# Substitutions in a nanobody modelled against aminoacyl-tRNA hydrolase

The target, an aminoacyl-tRNA hydrolase from the Terrabacteria group (possibly a single domain of it): MYAYVLVRTDISLAQQIVQVGHACLEAGRWFVWPDTPCNLVVLSVANVSDLQAAIERIQLAEVRIALFYEPDHQLGLTAACTEPISGAFRRLFRRFPLWNTDGASSARGPPHPVFS

The starting nanobody: EVQLLESGGGLVQPGGSLRLSCAASGRLSSKTVMGWFRQAPGKGREFVATIVDDRDHTYYGDSVKGRFTISRDNSKNTAYLQMNSLRAEDTAVYYCAAGLAVFQKPTSDWLYQYWGQGTQVTVSS

Folding the sequences together gives this model.
Amino acid sequence: MYAYVLVRTDISLAQQIVQVGHACLEAGRWFVWPDTPCNLVVLSVANVSDLQAAIERIQLAEVRIALFYEPDHQLGLTAACTEPISGAFRRLFRRFPLWNTDGASSARGPPHPVFS
Amino acid sequence: EVQLLESGGGLVQPGGSLRLSCAASGRLSSKTVMGWFRQAPGKGREFVATIVDDRDHTYYGDSVKGRFTISRDNSKNTAYLQMNSLRAEDTAVYYCAAGLAVFQKPTSDWLYQYWGQGTQVTVSS
């Protein structure tokens, strides 16, 4: 079983992480989860308009989706998480890019600072 | 194709009651979110009520809270709106709506993919 999160990337990286968490909590509130661990896939959308369009498309594919609206900092609708799905329903989500901001962050910077 | 068919509208006196029904046909999932919107002459569409099936969670617009009750019969894939203590300002065309998105404030019409044709409710002495 797979749950898919869509998060806006036009907000800070720290907010993207928080908003993914919120969307998952909403999905946990509204949907029944499998007894075994559900795989989680995080996908990117550019802005609120793209998120809304994605939510509409996901509904047309007969997949339920939980939304999160962030009232703070005027962020609004920031992320959404699907119900757990399997099989052919998963193909819909191949059209969305995987969330990937680690390419911009060189987390493996120099292993030895000059002062240590 | 999914179709929503409203029924139960009509003419009623102030303080009276009506029960609206919305039957869904086609391949609509039993896990759908179903709700009601209304539109009075010369006004925009207003959120009335929504029910989320899996958890029996209900949401009401401020103008109807305490007077209207939404319910659902999953075996018939039908939503009901019990309207009590009706007022002249409740006069409108009532639209059934259905979708697969859940939200803590499900008041925006873009959340709903399927719409009925509407049923007229008139509250007049």
């Amino acid at each position: 079983m797979y749950a898919y999160v869509l998060v806006r990337t036009d907000i800070s990286l720290a907010q993207q992480i928080v908003q993914v968490g919120h969307a998952c909590l909403e999905a946990g509130r509204w949907f029944v989860w499998p007894d075994t661990p559900c795989n989680l896939v995080v996908l990117s959308v550019a802005n609120v308009s793209d998120l809304q369009a994605a939510i509409e498309r996901i509904q047309l594919a007969e997949v339920r989706i939980a939304l999160f609206y962030e009232p703070d900092h005027q962020l609004g609708l920031t992320a959404a998480c699907t119900e757990p799905i399997s099989g052919a329903f998963r193909r819909l989500f191949r059209r969305f890019p995987l969330w990937n901001t680690d390419g911009a962050s060189s987390a493996r910077g120099p292993p030895h600072p000059v002062f240590s | 194709e999914v179709q929503l068919l409203e029924s139960g509208g009509g003419l009623v006196q102030p303080g009276g009651s009506l029960r609206l029904s919305c039957a869904a046909s086609g391949r609509l999932s039993s896990k759908t979110v179903m709700g009601w919107f209304r539109q009075a002459p010369g006004k925009g569409r207003e959120f009335v009520a929504t029910i989320v099936d899996d958890r029996d969670h209900t949401y009401y617009g401020d103008s109807v809270k305490g007077r209207f009750t939404i319910s659902r019969d999953n075996s018939k894939n039908t939503a009901y709106l019990q309207m009590n203590s009706l007022r002249a300002e409740d006069t409108a065309v009532y639209y059934c709506a259905a979708g697969l998105a859940v939200f803590q404030k499900p008041t925006s019409d873009w959340l709903y993919q399927y719409w009925g044709q509407g049923t007229q409710v008139t509250v007049s002495s």

The site comprised helical target residues (R29, W30, Q52, I55, E56, Q59, L60), strand residues (I65, A66, L67, L77) and loop residues (F31, E62, V63, R64). In the starting model, the binder's CDR3 paired its backbone with the target strand and reached the helix bearing Q59. CDR2 lay against target W30, and CDR1 approached target R64.

All structures and effects on binding were computed, and none was tested experimentally. Numbering is sequential along each chain and follows no antibody scheme. Each step was compared with the parent sequence, the best design up to that point.

## 1. F103V

Binder F103, in CDR3, rested against target L67 and Y69. Replacing it with valine was predicted to improve binding, and the variant became the parent sequence. V103 only grazed target W30, while binder W110 gained contact with target E56. Removing the bulky ring may have let the loop settle differently.

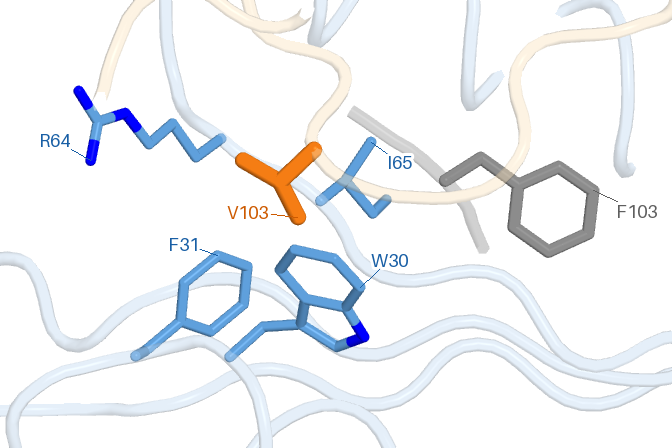
F103V near target W30, F31, R64 and I65, with the old binder laid onto the new pose, the old side chain gray, the new one orange and target residues blue. Dashes in these pictures mark polar contacts in a single prediction; the text counts only contacts that most of the models share.

## 2. Q104N

Binder Q104, the next CDR3 residue, lightly touched target E26 and W30. Shortening it to asparagine was computed to be neutral, so the parent sequence stayed. N104 made the same faint contacts, suggesting that either polar amide could serve.

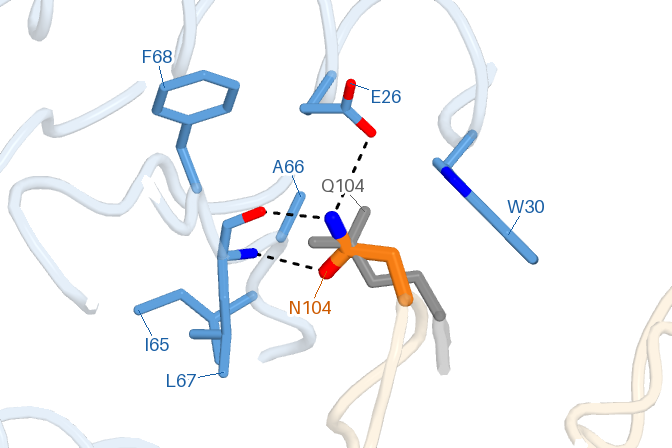
Q104N with target E26, W30, I65, A66, L67 and F68.

## 3. W110Y

In CDR3, binder W110 lay across target Q52, I55, E56, L67 and L77. Tyrosine was predicted to impair binding severely and was discarded. The variant could not be placed reliably on the target. A smaller ring probably could not cover this partly hydrophobic patch as the indole had.

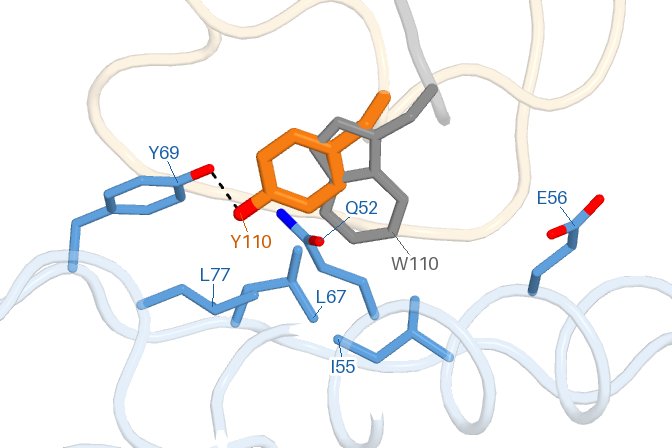
W110Y with target Q52, I55, E56, L67, Y69 and L77.

## 4. A101S

Binder A101, also in CDR3, just brushed target I65. The substitution to serine was computed to be strongly unfavorable and was not kept. S101 hydrogen-bonded to target Q59 and contacted L67, but binder L111 lost its backbone hydrogen bond to Q59. The hydroxyl may have disturbed an arrangement that suited a simple methyl group.

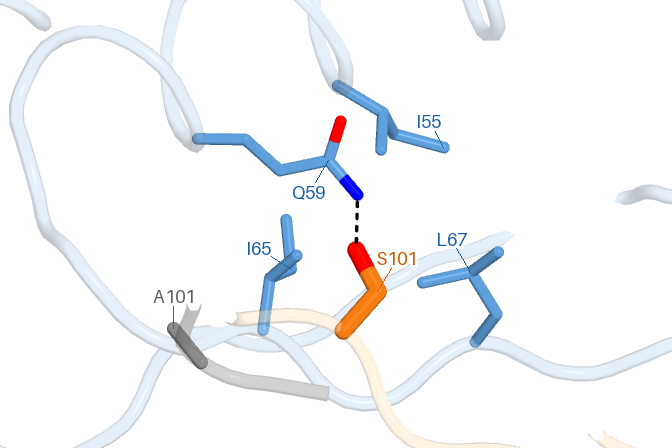
A101S with target I55, Q59, I65 and L67, the old binder laid onto the new pose.

## 5. Y59L

Binder Y59, in CDR2, made glancing contact with target W30. With leucine there, predicted binding was essentially unchanged, and the parent sequence was retained. L59 had no consistent partner on the target, so the tyrosine's contact had probably contributed little.

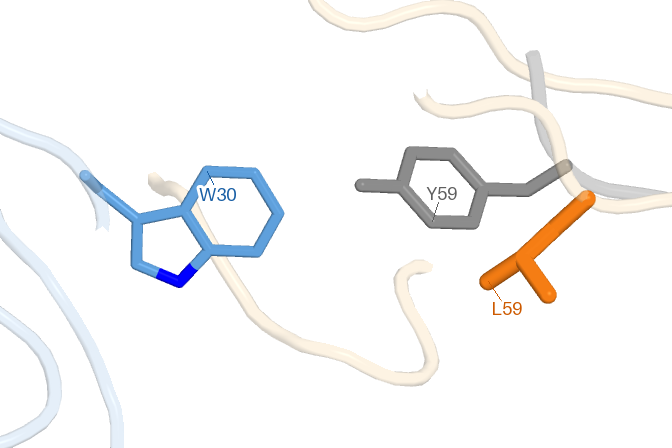
Y59L beside target W30.

## 6. A101P

Binder A101, with its slight contact to target I65, was next replaced by proline. A large loss of binding was predicted, and alanine stayed. No dependable model of the complex emerged. Proline restricts the backbone and lacks an amide hydrogen, either of which could have disrupted this stretch of CDR3.

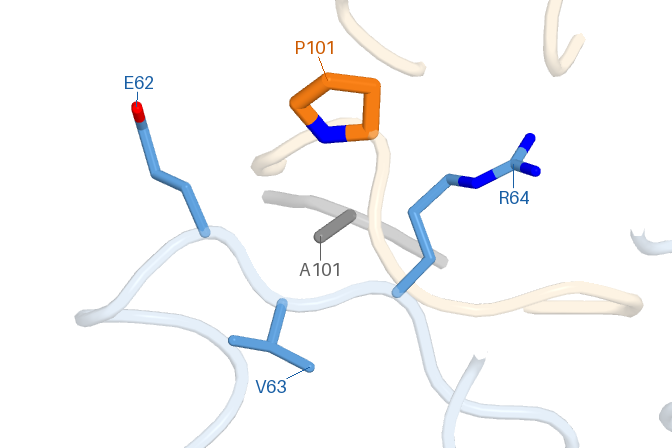
A101P with target E62, V63 and R64.

## 7. W110I

Isoleucine replaced binder W110, which spanned the target surface from Q52, I55 and E56 to L67 and L77. This was computed to be highly unfavorable and was rejected. The variant's position on the target was uncertain. Hydrophobicity alone apparently could not replace a broad, flat ring system.

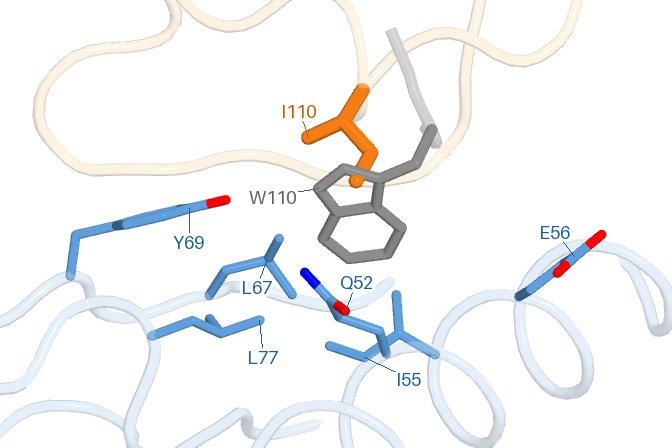
W110I with target Q52, I55, E56, L67, Y69 and L77.

## 8. K31I

Binder K31, in CDR1, lay against target R64 and formed a salt bridge with target E83. Isoleucine was predicted to leave binding about the same and was not adopted. I31 made no lasting target contact. The salt bridge may have been worth little, or been offset by repulsion between the lysine and R64.

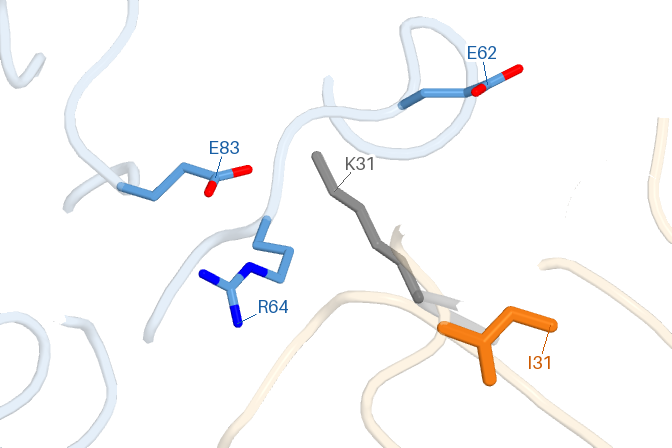
K31I with target E62, R64 and E83.

## 9. V103Y

Binder V103, which skimmed target W30, was changed to tyrosine. The substitution was predicted to impair binding, so valine remained. Y103 lay against target L67 and Y69, as the original phenylalanine had. Both aromatic residues made more contact than valine yet fared worse, suggesting that a ring here compromised the fit of the rest of the loop.

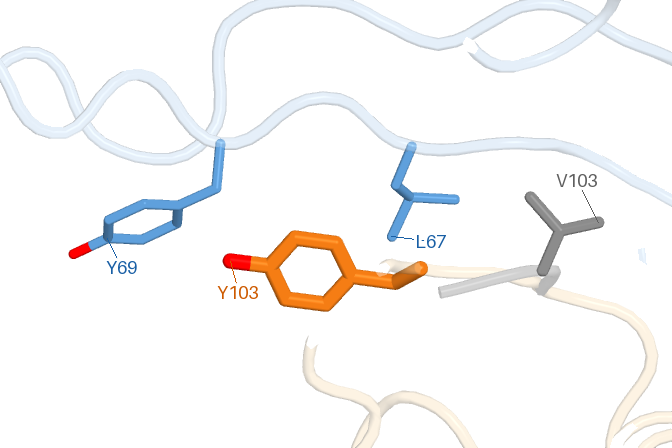
V103Y with target L67 and Y69, the old binder laid onto the new pose.

## 10. A101G

Glycine removed the methyl group of binder A101, which had only a marginal contact with target I65. The computed effect was strongly unfavorable, and the parent sequence stood. G101 formed a backbone hydrogen bond to target Q59, so the contacts did not explain the loss. Together with serine and proline, the result suggested that alanine helped hold the loop's shape.

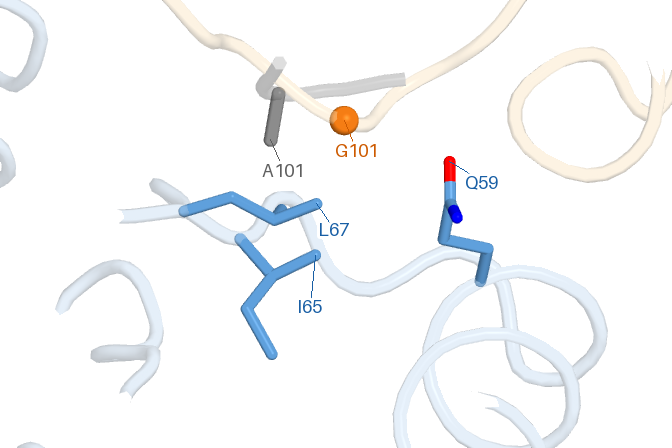
A101G with target Q59, I65 and L67, the old binder laid onto the new pose.

## 11. Q104I

Binder Q104, at the fringe of target E26 and W30, was exchanged for isoleucine. Binding was predicted to be greatly impaired, and glutamine was kept. The variant yielded no trustworthy binding geometry. Since asparagine had been tolerated, the likely difficulty was the loss of polarity or the branching close to the backbone.

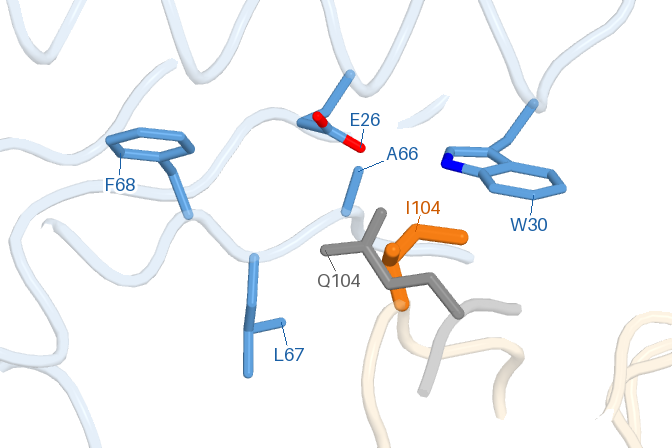
Q104I with target E26, W30, A66, L67 and F68.

## 12. V102I

In the parent sequence, binder V102 of CDR3 made only light contact with target I65. Enlarging it to isoleucine was computed to make little difference, and the change was not carried forward. I102 nestled against target W30 and F31 and paired its backbone with I65 and L67. Valine had made these contacts in the starting model, so either branched hydrophobic residue seemed to fit.

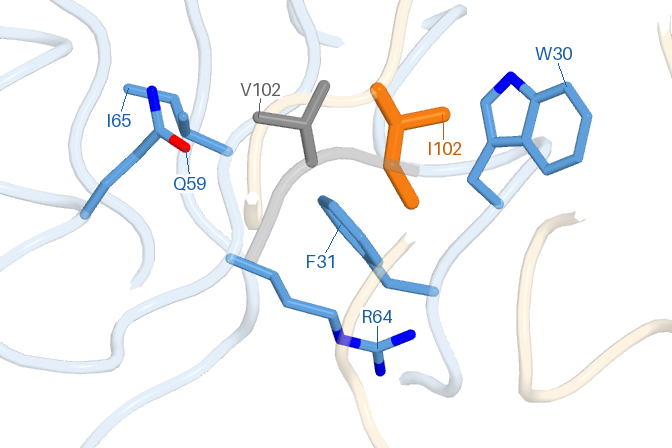
V102I with target W30, F31, Q59, R64 and I65.

## 13. H57Y

Binder H57, in CDR2, leaned on target W30. Tyrosine was predicted neither to improve nor to impair binding appreciably, so histidine stayed. Y57 kept the contact, and binder Q104 gained a hydrogen bond to target E26. Either ring appeared adequate against the tryptophan, and the extra bond brought no evident benefit.

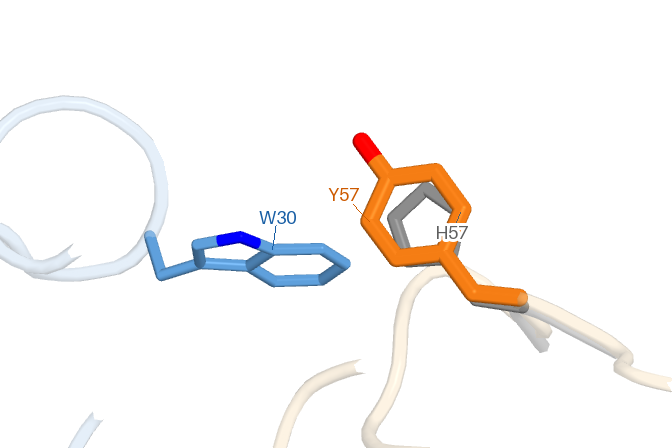
H57Y beside target W30.

## 14. W110D

Aspartate was placed at binder position 110, where tryptophan covered target Q52, I55, E56, L67 and L77. It was computed to be very unfavorable and was set aside. D110 held no stable target contact, and binder L111 lost its backbone hydrogen bond to target Q59. Like tyrosine and isoleucine, aspartate was probably too small, and its charge was ill suited to a hydrophobic patch beside target E56.

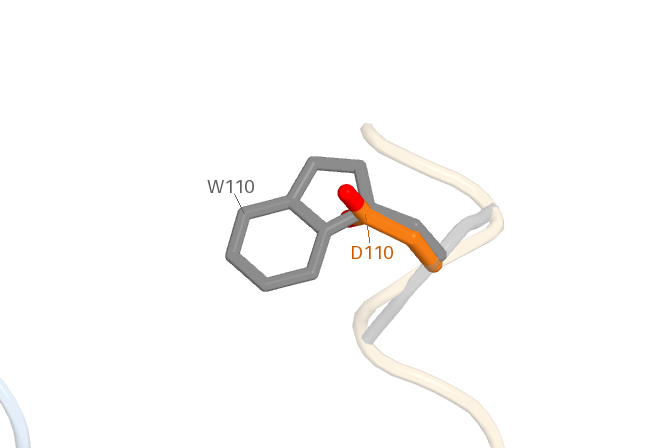
W110D, with the old binder laid onto the new pose and no target residue near enough to be drawn.

## 15. L111A

Binder L111, in CDR3, hydrogen-bonded to target Q59 through its backbone. Truncation to alanine was predicted to impair binding sharply, and leucine was retained. The complex could not be modelled with confidence. Alanine has the same backbone atoms, so the leucine side chain may have been supporting the loop that presented them.

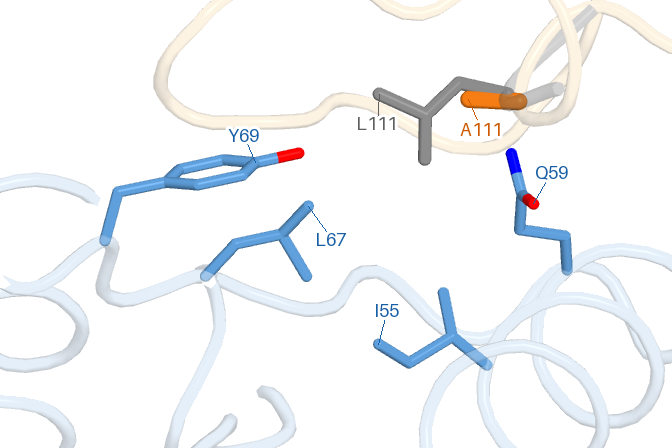
L111A with target I55, Q59, L67 and Y69, the variant laid onto the earlier design's pose.

## 16. L100F

Binder L100, in CDR3, packed against target Q59 and also hydrogen-bonded to it through the backbone. Phenylalanine was computed to be unfavorable and was not taken up. F100 preserved the hydrogen bond but lost the packing, perhaps because its rigid ring followed the surface less closely than leucine.

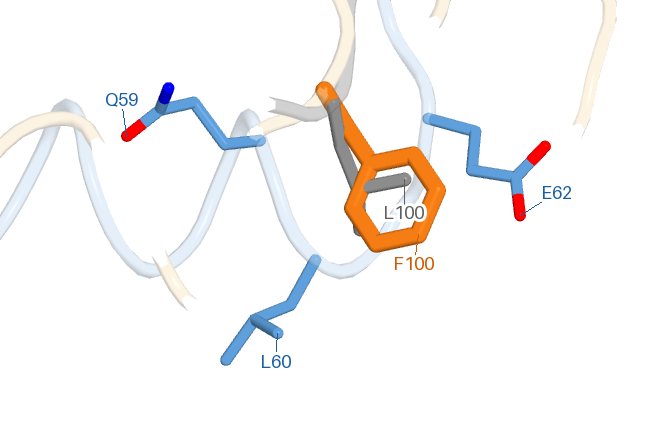
L100F with target Q59, L60 and E62.

## 17. Q113V

Binder Q113, near the end of CDR3, rested on target Q59. Valine was predicted to improve binding greatly, and this variant became the parent sequence. V113 contacted target E56, Q59 and L60, while binder W110 gave up its contact with E56. The compact nonpolar side chain probably fitted well against L60 and the aliphatic portions of its polar neighbors on the helix.

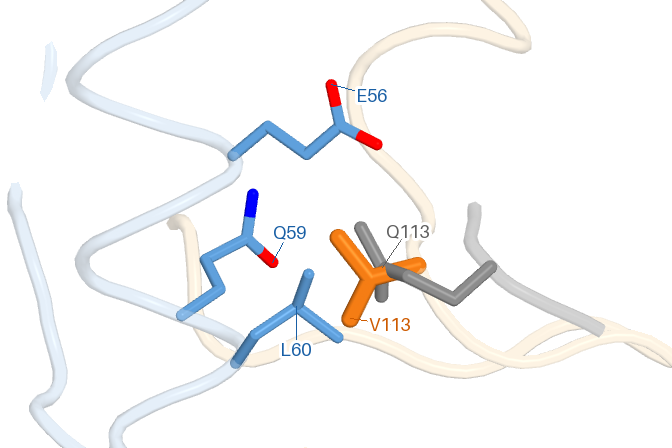
Q113V with target E56, Q59 and L60.

## The resulting design

The best design overall, F103V/Q113V, had this sequence: EVQLLESGGGLVQPGGSLRLSCAASGRLSSKTVMGWFRQAPGKGREFVATIVDDRDHTYYGDSVKGRFTISRDNSKNTAYLQMNSLRAEDTAVYYCAAGLAVVQKPTSDWLYVYWGQGTQVTVSS

It was predicted to bind far better than the starting nanobody, and its interface was modelled with confidence. In that model, binder V103 lay against target L67, and binder R27 formed a salt bridge with target E62.

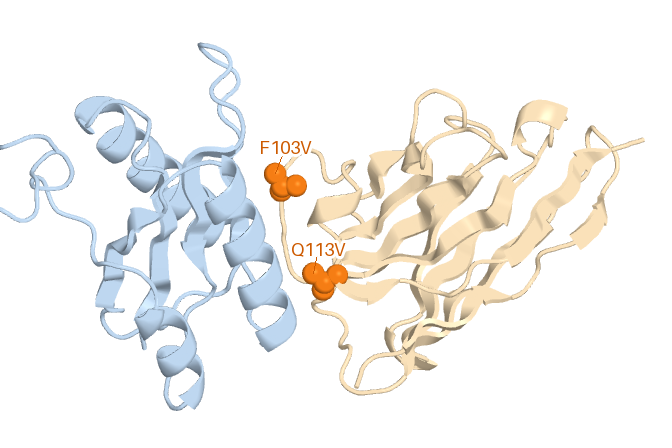
The whole final complex, with the target pale blue, the binder pale orange and the side chains that differ from the start as orange spheres.

## What this target wants from a binder

The predictions favored an interface carried by CDR3. In the final model, binder L100 and V102 paired their backbones with the target strand at I65 and L67, while the backbones of binder L100, A101 and L111 hydrogen-bonded to target Q59. Tryptophan was strongly preferred at binder position 110, over target Q52, I55, L67 and L77. Valine at 113 suited the target helix around L60.

Along the rest of the binder loop, the predictions favored leucine at 100 and 111, alanine at 101, valine or isoleucine at 102, valine at 103 and a polar amide at 104. CDR1 and CDR2 appeared more tolerant: either histidine or tyrosine at binder position 57 served against target W30, and the substitutions at 31 and 59 mattered little.

The computed results argued against aromatic rings at binder positions 100 and 103, isoleucine at 104, smaller residues at 110 and 111, and serine, proline or glycine at 101. Sparse side-chain contact with the target did not make a residue safe to replace, probably because some of these residues kept CDR3 in shape.